Client: My target is bacterial thioredoxin: MAESANVITLTDDNFEDEVIGADQPVLVDFWATWCGPCRQIAPIVEELADEYEGQAKIGKVDVDENPQTAQEYGVRSIPTLLFFKDGEAKEQVVGAAGKQPLKENLEALLGQPA

My starting nanobody is: DVQLVESGGGLVQAGGSLRLSCAASGFTSSVAAMYWGRQAPGKGREWVSGILRSGGSTIYASSVKGRFTISRDNAKNTLYLQMNNLKPEDTALYYCARRTIYEDGVIAEVMYHWGQGTQVTVSS

Predicted structure:
């Protein structure tokens, strides 16, 4: 469930249009409500959504409600964060991570210096 | 310890109906997320439907929405899949699954315990 207006709720039904068809880089957070580490990074994901508004899209996939998308990308561990550009997953971070590694991956897709 | 036994498969003509059952033992199914998946010959296993714990939240693959209904009978510890308006492309080995989790504070792993499956064959 998205907690910020800038975090997109992604589903098996809208993933193609929102992520694959996006004109901007997309960070996708695979999570579930029972996942403690997922809750630890949720504020970071919300911060990035606000910071990168207009530059990158930030979305969340609940793996319990959307198992087909999780299976398509081989997501067996959560949180898993996939970084998409031009319809392709370019980078992956598995596990609760700090804000800096996530920000670095987004910046690389935007083509900005680290 | 944990067992999932599917039944109710068979041969049916297109447009027909079947109800699949998944008898669970070794755990209380009403407190677990339970799913149906299927695997057609030469294809990977795909998710068909799920029923989440507590409150009866249900999910469906787009290919089966409006035709299939997942349900659970807590008294019998049994999961069901009612399949209506069956099509030849529904032909597959159908499995039920229990989701289990392992969490270590950094990641959570999602594990599925699958049954042996029951064959559904839909003739045109």
């Amino acid at each position: 469930m998205a907690e910020s207006a800038n975090v997109i709720t992604l589903t098996d039904d809208n993933f193609e249009d929102e992520v694959i068809g996006a004109d901007q880089p997309v960070l996708v957070d695979f999570w579930a409500t029972w996942c403690g580490p997922c809750r630890q990074i949720a504020p970071i994901v919300e911060e990035l959504a606000d910071e990168y508004e207009g530059q990158a899209k930030i979305g969340k996939v609940d793996v319990d409600e959307n198992p087909q998308t999780a299976q398509e990308y081989g997501v067996r561990s959560i949180p898993t964060l996939l970084f998409f550009k031009d319809g392709e997953a370019k980078e992956q971070v598995v596990g609760a991570a700090g804000k800096q590694p996530l920000k670095e991956n987004l910046e690389a897709l935007l083509g900005q210096p680290a | 310890d944990v067992q999932l036994v599917e039944s109710g498969g068979g041969l049916v003509q297109a447009g027909g109906s079947l109800r699949l059952s998944c008898a669970a033992s070794g755990f209380t199914s009403s407190v677990a997320a339970m799913y149906w998946g299927r695997q057609a010959p030469g294809k990977g296993r795909e998710w068909v439907s799920g029923i989440l714990r507590s409150g009866g939240s249900t999910i469906y693959a787009s290919s089966v929405k409006g035709r299939f209904t997942i349900s659970r009978d807590n008294a019998k510890n049994t999961l069901y899949l009612q399949m209506n308006n069956l099509k030849p492309e529904d032909t597959a080995l159908y499995y039920c699954a229990r989701r289990t989790i392992y969490e270590d504070g950094v990641i959570a792993e999602v594990m599925y315990h699958w049954g042996q499956g029951t064959q559904v064959t839909v003739s045109s």

How does it sit on the target?

Consultant: Its CDR3 loop does much of the work. Binder V106, A108 and V110 form backbone hydrogen bonds with target A96, I78 and R76, while binder R99, I101, A108 and V110 gather around target W34. Binder Y35, W47, L52 and I59 cover a second patch, between target D64 and Q71. Numbering is sequential along each chain, not an antibody scheme. All structures and binding outcomes here are computed, not measured.

Client: Do R99->A and E109->A together weaken or strengthen the binder's grip?

Consultant: They greatly weaken the predicted grip, leaving no reliable pose. Binder R99 ordinarily lies against target W34 and forms a salt bridge with target D64, whereas binder E109 only grazes target R76 and S77. Losing the arginine is the likelier cause, though neither edit is tested alone.

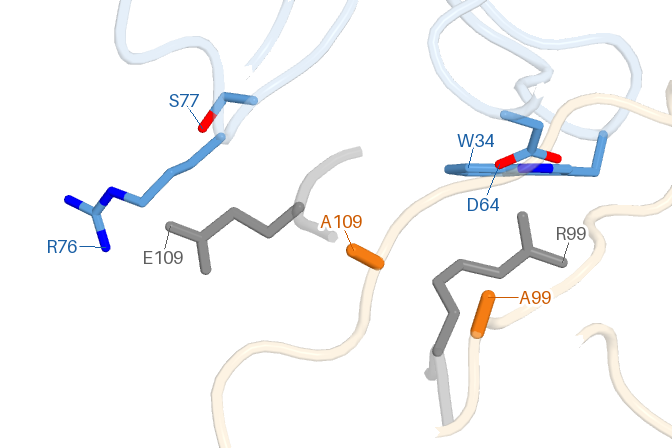
R99->A and E109->A are overlaid on the earlier pose near target W34, D64, R76 and S77, with old side chains gray, new ones orange and target residues blue. Only one of the repeated predictions is pictured each time, with dashes for its possible hydrogen bonds; some don't hold up in repeat predictions, and the text doesn't count them.

Client: Might the variant with I59->A and R99->A be expected to bind more poorly?

Consultant: Yes, far poorer binding is expected, and its placement is uncertain. Besides giving up the same salt bridge, it shortens binder I59, which rests on target E65 and P67. Alanine is probably too small to replace one or both side chains.

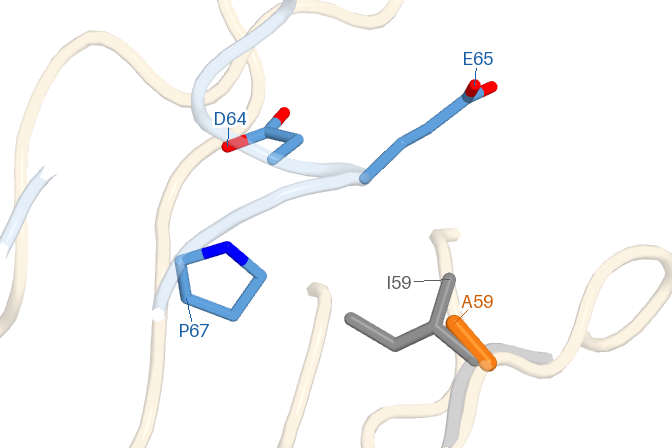
I59->A is overlaid on the earlier pose beside target D64, E65 and P67.

Client: I107->W, E109->D and V110->W would impair recognition of the target. True?

Consultant: True, predicted recognition is severely impaired. In the starting design, binder I107 touches target S77 and V94, and binder V110 touches target W34. Two tryptophans may overcrowd this closely paired stretch, but without a dependable pose that remains a guess.

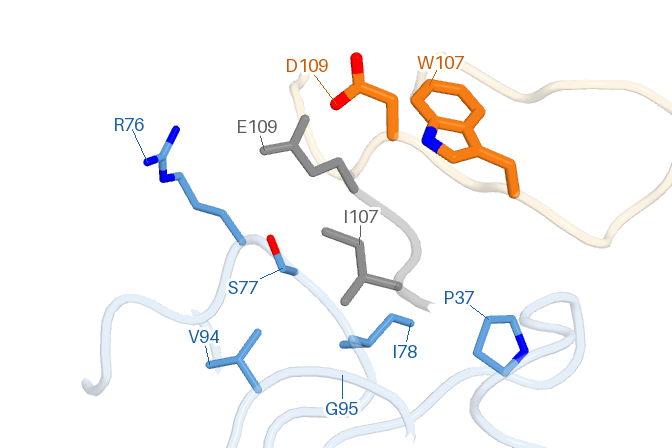
I107->W and E109->D are superimposed on the earlier pose near target R76, S77 and V94.

Client: Do L52->N, A108->F and E109->L loosen or tighten the grip?

Consultant: They are predicted to loosen it sharply, and no clear binding arrangement emerges. Binder L52 normally leans on target D64, while binder A108 tucks against target W34 and pairs with the backbone of target I78. A phenyl ring may not fit in so close an approach, although the other edits could contribute.

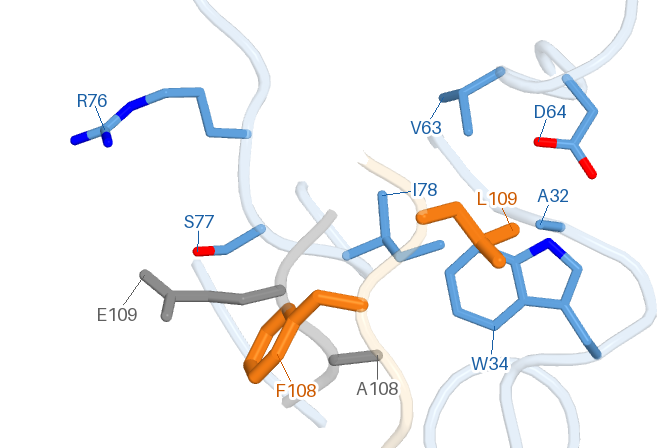
A108->F and E109->L are placed on the earlier pose among target W34, R76, S77 and I78.

Client: Might E103->Y with V110->W bind more poorly?

Consultant: No; predicted binding is similar, so the starting design remains the running best. Binder W110 spreads over target V63 and V75 through I78, but loses the contact with target W34 and the backbone bond to target R76. Binder Y103 still touches target P37 but has no bond to target G36, and binder V106 loses its bond to target A96. Gains and losses appear to cancel.

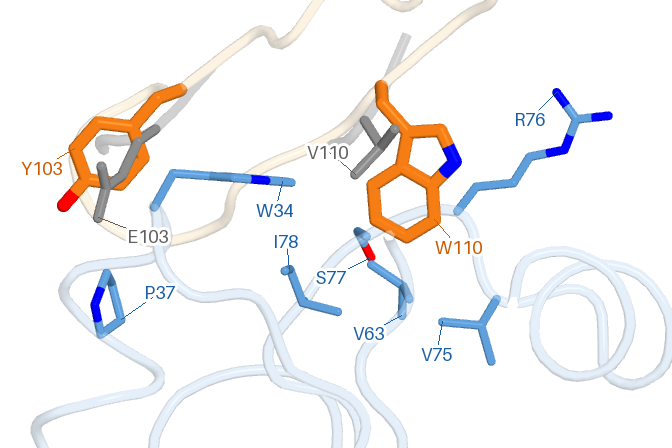
V110->W and E103->Y appear with target W34, P37, V63 and V75 through I78.

Client: Y35->R, I101->Y and V110->F would impair recognition. Is that true?

Consultant: Not true; predicted recognition improves, and all three edits enter the running best. Binder F110 keeps valine's contact with target W34 and backbone bond to target R76, and adds packing against target V63, V75, R76 and I78. Phenylalanine seems well sized for this largely hydrophobic pocket. Binder Y101 stays on target W34, and binder R35 gains a salt bridge to target D64, although binder W47 and K65 lose some contacts. This variant alone cannot apportion the credit.

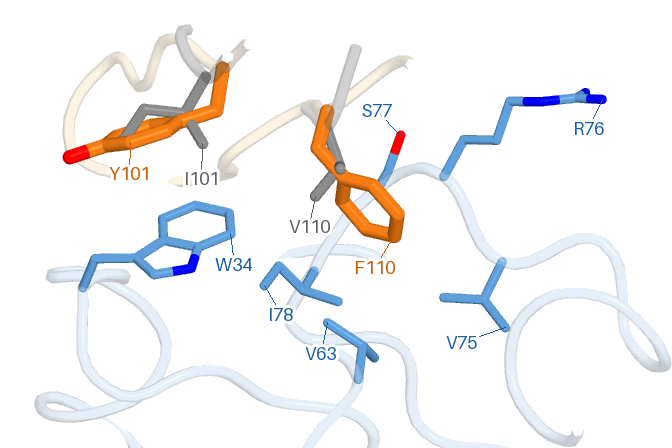
V110->F and I101->Y are shown with target W34, V63, V75, R76 and I78.

Client: Do G105->N and M111->E weaken or strengthen that grip?

Consultant: They strengthen it in the prediction, and both are carried forward. Binder N105, like the glycine, only brushes target P37 and Q40, and neither residue at binder position 111 makes a lasting contact. Binder V106 gains packing against target G95, but the contacts otherwise leave the improvement unexplained.

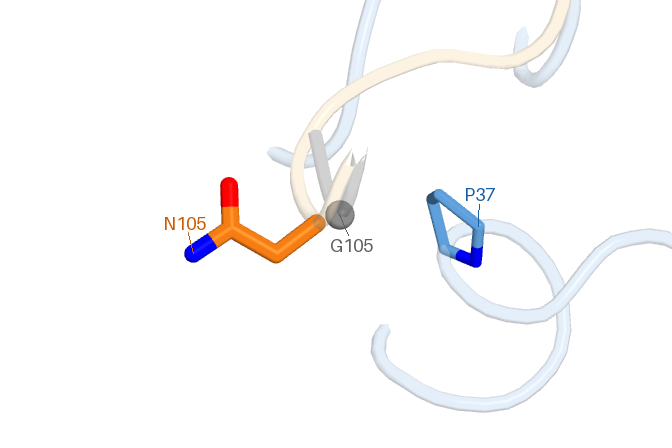
G105->N is shown near target P37.

Client: Would you expect poorer binding from N105->G with V106->G?

Consultant: Yes, much poorer binding is expected. Binder position 106 loses its packing against target G95 and its backbone bond to target A96, and nearby binder E103 and I107 lose contacts too. Glycine can form backbone bonds, but two in a row may leave the loop too flexible to hold them.

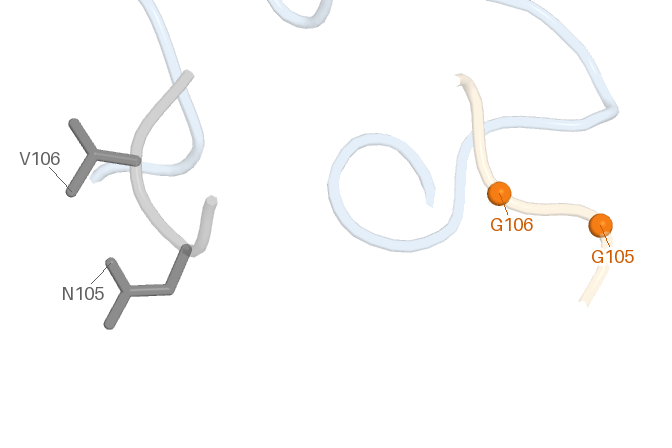
V106->G and N105->G are shown with the old binder laid onto the new pose.

Client: E103->R, V106->T and F110->Y would impair recognition. True?

Consultant: True, modelled recognition falls steeply. Binder R103 bonds to the backbone of target W34 instead of G36, and binder T106 keeps its backbone bond but comes off target G95. Binder Y110 gains a hydrogen bond to the backbone of target V75 while losing contact with target I78. Adding hydroxyls at two nonpolar positions may be costly.

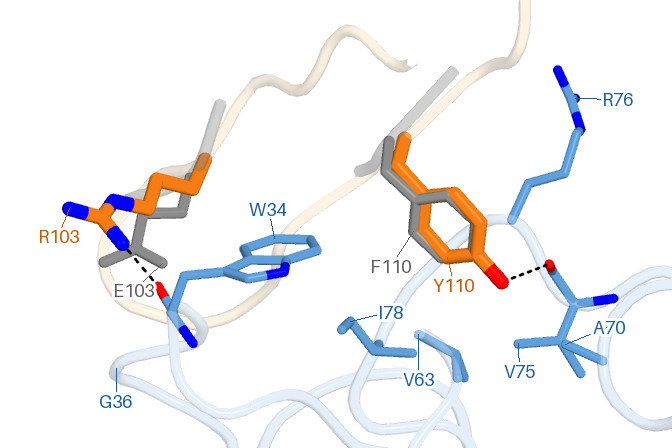
F110->Y and E103->R appear with target W34, G36, V63, V75 and I78.

Client: Does N105->R alone weaken or strengthen the grip?

Consultant: It weakens the predicted grip. Arginine skims target P37 and Q40 just as asparagine does, so the contacts offer no explanation. The running best keeps N105.

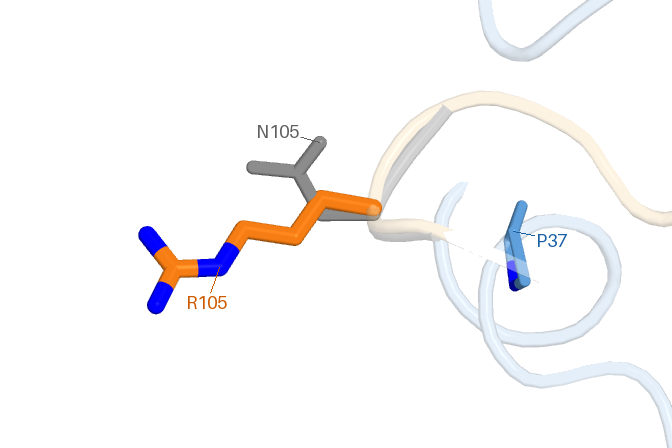
N105->R is shown beside target P37.

Client: Might the variant with R35->E and F110->T bind more poorly?

Consultant: Yes, far poorer binding is expected, with no trustworthy pose. Binder R35 pairs with the negatively charged target D64, which glutamate would probably repel. Threonine also seems too small to fill the pocket between target W34, V63, V75 and I78. Either change could account for the drop.

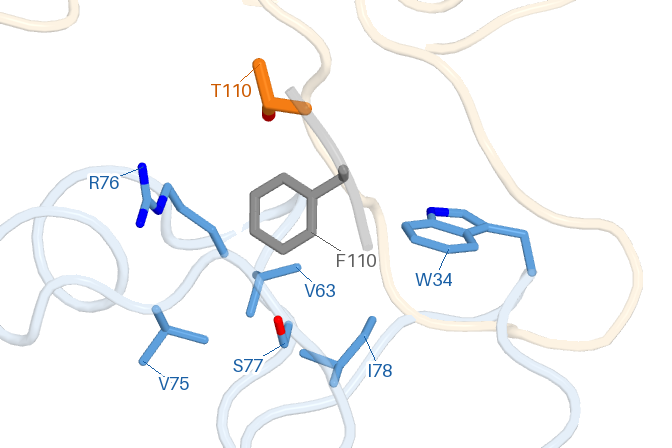
F110->T is overlaid on the earlier pose among target W34, V63, V75 and I78.

Client: Y101->N with V106->F would impair recognition. True?

Consultant: True, recognition is predicted to suffer. Binder N101 still meets target W34, and binder F106 adds packing on target A96 to the contacts valine makes, while binder W47 comes off target Q68. Losing the aromatic ring at binder position 101 may outweigh the added packing, but the two effects cannot be separated.

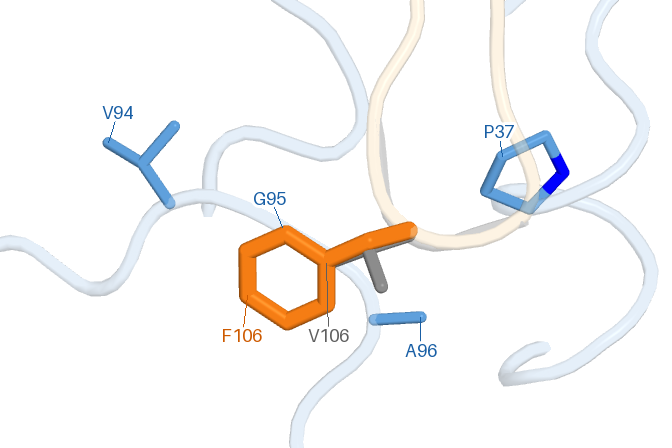
V106->F appears with target P37, V94, G95 and A96.

Client: Does R35->Y, restoring the starting residue, weaken or strengthen the grip?

Consultant: It strengthens the predicted grip and joins the running best. Tyrosine gives up the salt bridge but keeps the hydrogen bond to the backbone of target D64, and it lies against target D64 and P67. Binder W47 also trades a bond to target Q68 for one to target P67. Ring packing apparently serves better than charge here, which suggests the earlier three-edit gain comes from I101->Y, V110->F or both.

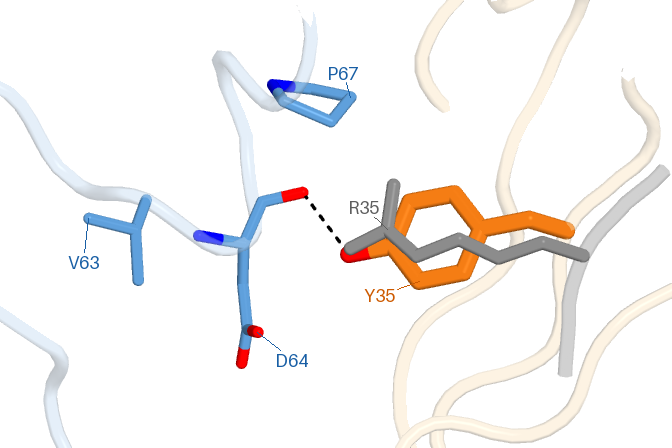
R35->Y is shown with target V63, D64 and P67.

Client: Might the Y101->L variant be expected to bind more poorly?

Consultant: Yes, much poorer binding is expected. Leucine still touches target W34; elsewhere, binder Y35 loses its packing on target D64 while binder W47 and E103 gain contacts. Those shifts hardly explain so large a drop. Tyrosine's flat ring plausibly suits the target's tryptophan better than a branched side chain does.

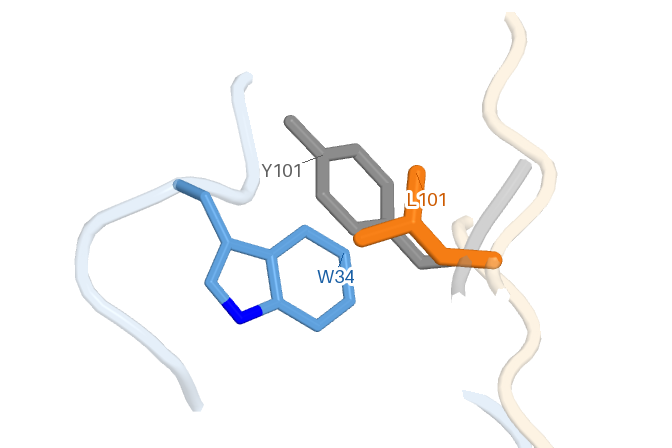
Y101->L is shown against target W34.

Client: I59->A with F110->Y would impair recognition. Is that so?

Consultant: It is; predicted recognition is badly impaired. Binder A59 reaches target E65 but no longer P67, and binder W47 loses its bond to that proline's backbone. Binder Y110 again exchanges packing on target I78 for a bond to target V75. A buried hydroxyl must shed water, and one hydrogen bond may not repay that cost.

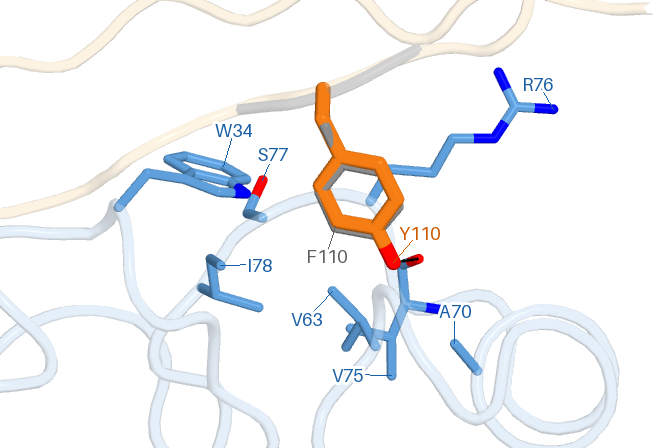
F110->Y appears among target W34, V63, A70, V75 and I78.

Client: Does E103->M weaken or strengthen the grip?

Consultant: Neither; the predicted grip is essentially unchanged, and the running best keeps E103. Methionine replaces a hydrogen bond to the backbone of target G36 with packing against target C35, while binder Y35 and W47 lose a little contact. A negative charge seems unnecessary at this position.

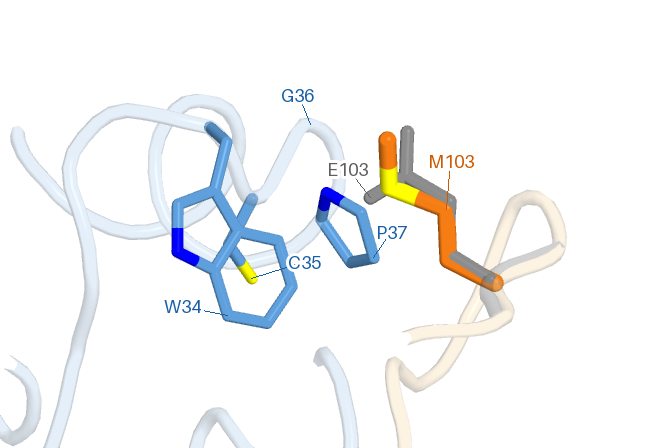
E103->M is shown with target W34, C35, G36 and P37.

Client: Might Y101->L combined with F110->Y bind more poorly?

Consultant: Yes, far poorer binding is expected. Binder L101 stays on target W34. Binder Y110 bonds to the backbone of target V75 and this time keeps target I78, but stops packing against that valine. Since Y101->L alone causes a large predicted loss, the share due to F110->Y is unclear.

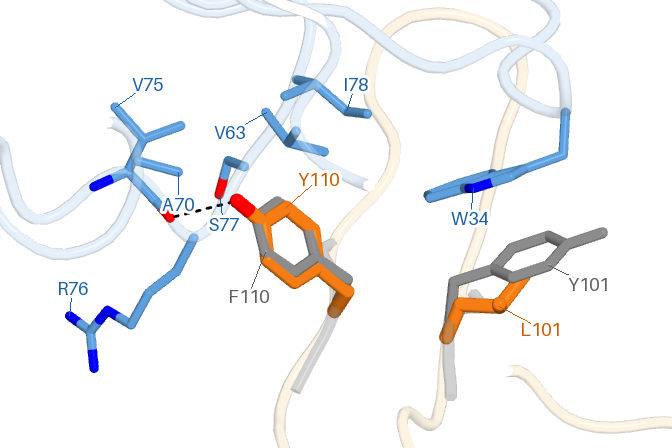
F110->Y and Y101->L appear with target W34, V63, V75, R76 and I78.

Client: Which design comes out best overall?

Consultant: The one carrying I101->Y, G105->N, V110->F and M111->E, with Y35 restored: DVQLVESGGGLVQAGGSLRLSCAASGFTSSVAAMYWGRQAPGKGREWVSGILRSGGSTIYASSVKGRFTISRDNAKNTLYLQMNNLKPEDTALYYCARRTYYEDNVIAEFEYHWGQGTQVTVSS

It is predicted to bind far better than the starting design, and its interface is modelled with confidence.

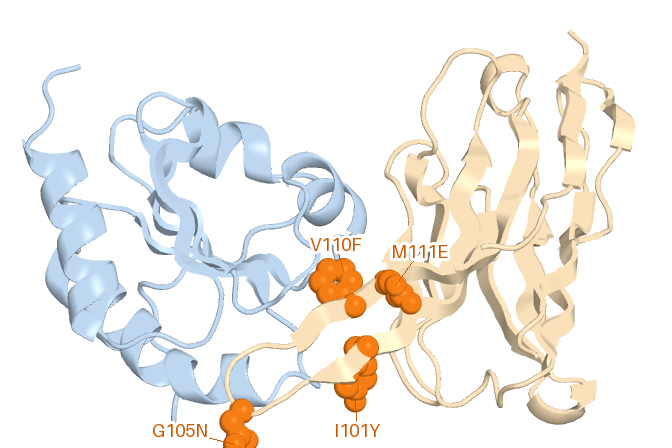
The whole final complex shows the target in pale blue and the binder in pale orange, with side chains that differ from the start as orange spheres.

Client: What does this target want from a binder?

Consultant: The predictions favor a CDR3 that pairs its backbone with target R76, I78 and A96 while enclosing target W34. On the binder, that means an aromatic Y101 against the tryptophan and a nonpolar F110 ring in the pocket by target V63, V75 and I78. Combined edits suggest, less firmly, keeping binder R99 for its salt bridge to target D64, a small A108, and branched hydrophobic V106 and I107. At the patch around target D64 and P67, the predictions prefer binder Y35 to arginine, with W47 and I59 alongside. Binder N105 and E111 are favored as a pair for unclear reasons, and position 103 tolerates methionine.

They argue against leucine at binder position 101 and arginine at 105. Variants with consecutive glycines at 105 and 106, a bulky 108, an acidic 35, or tyrosine or threonine at 110 also fare poorly, though always with multiple edits. Overall, they favor close aromatic packing that leaves the backbone pairing intact.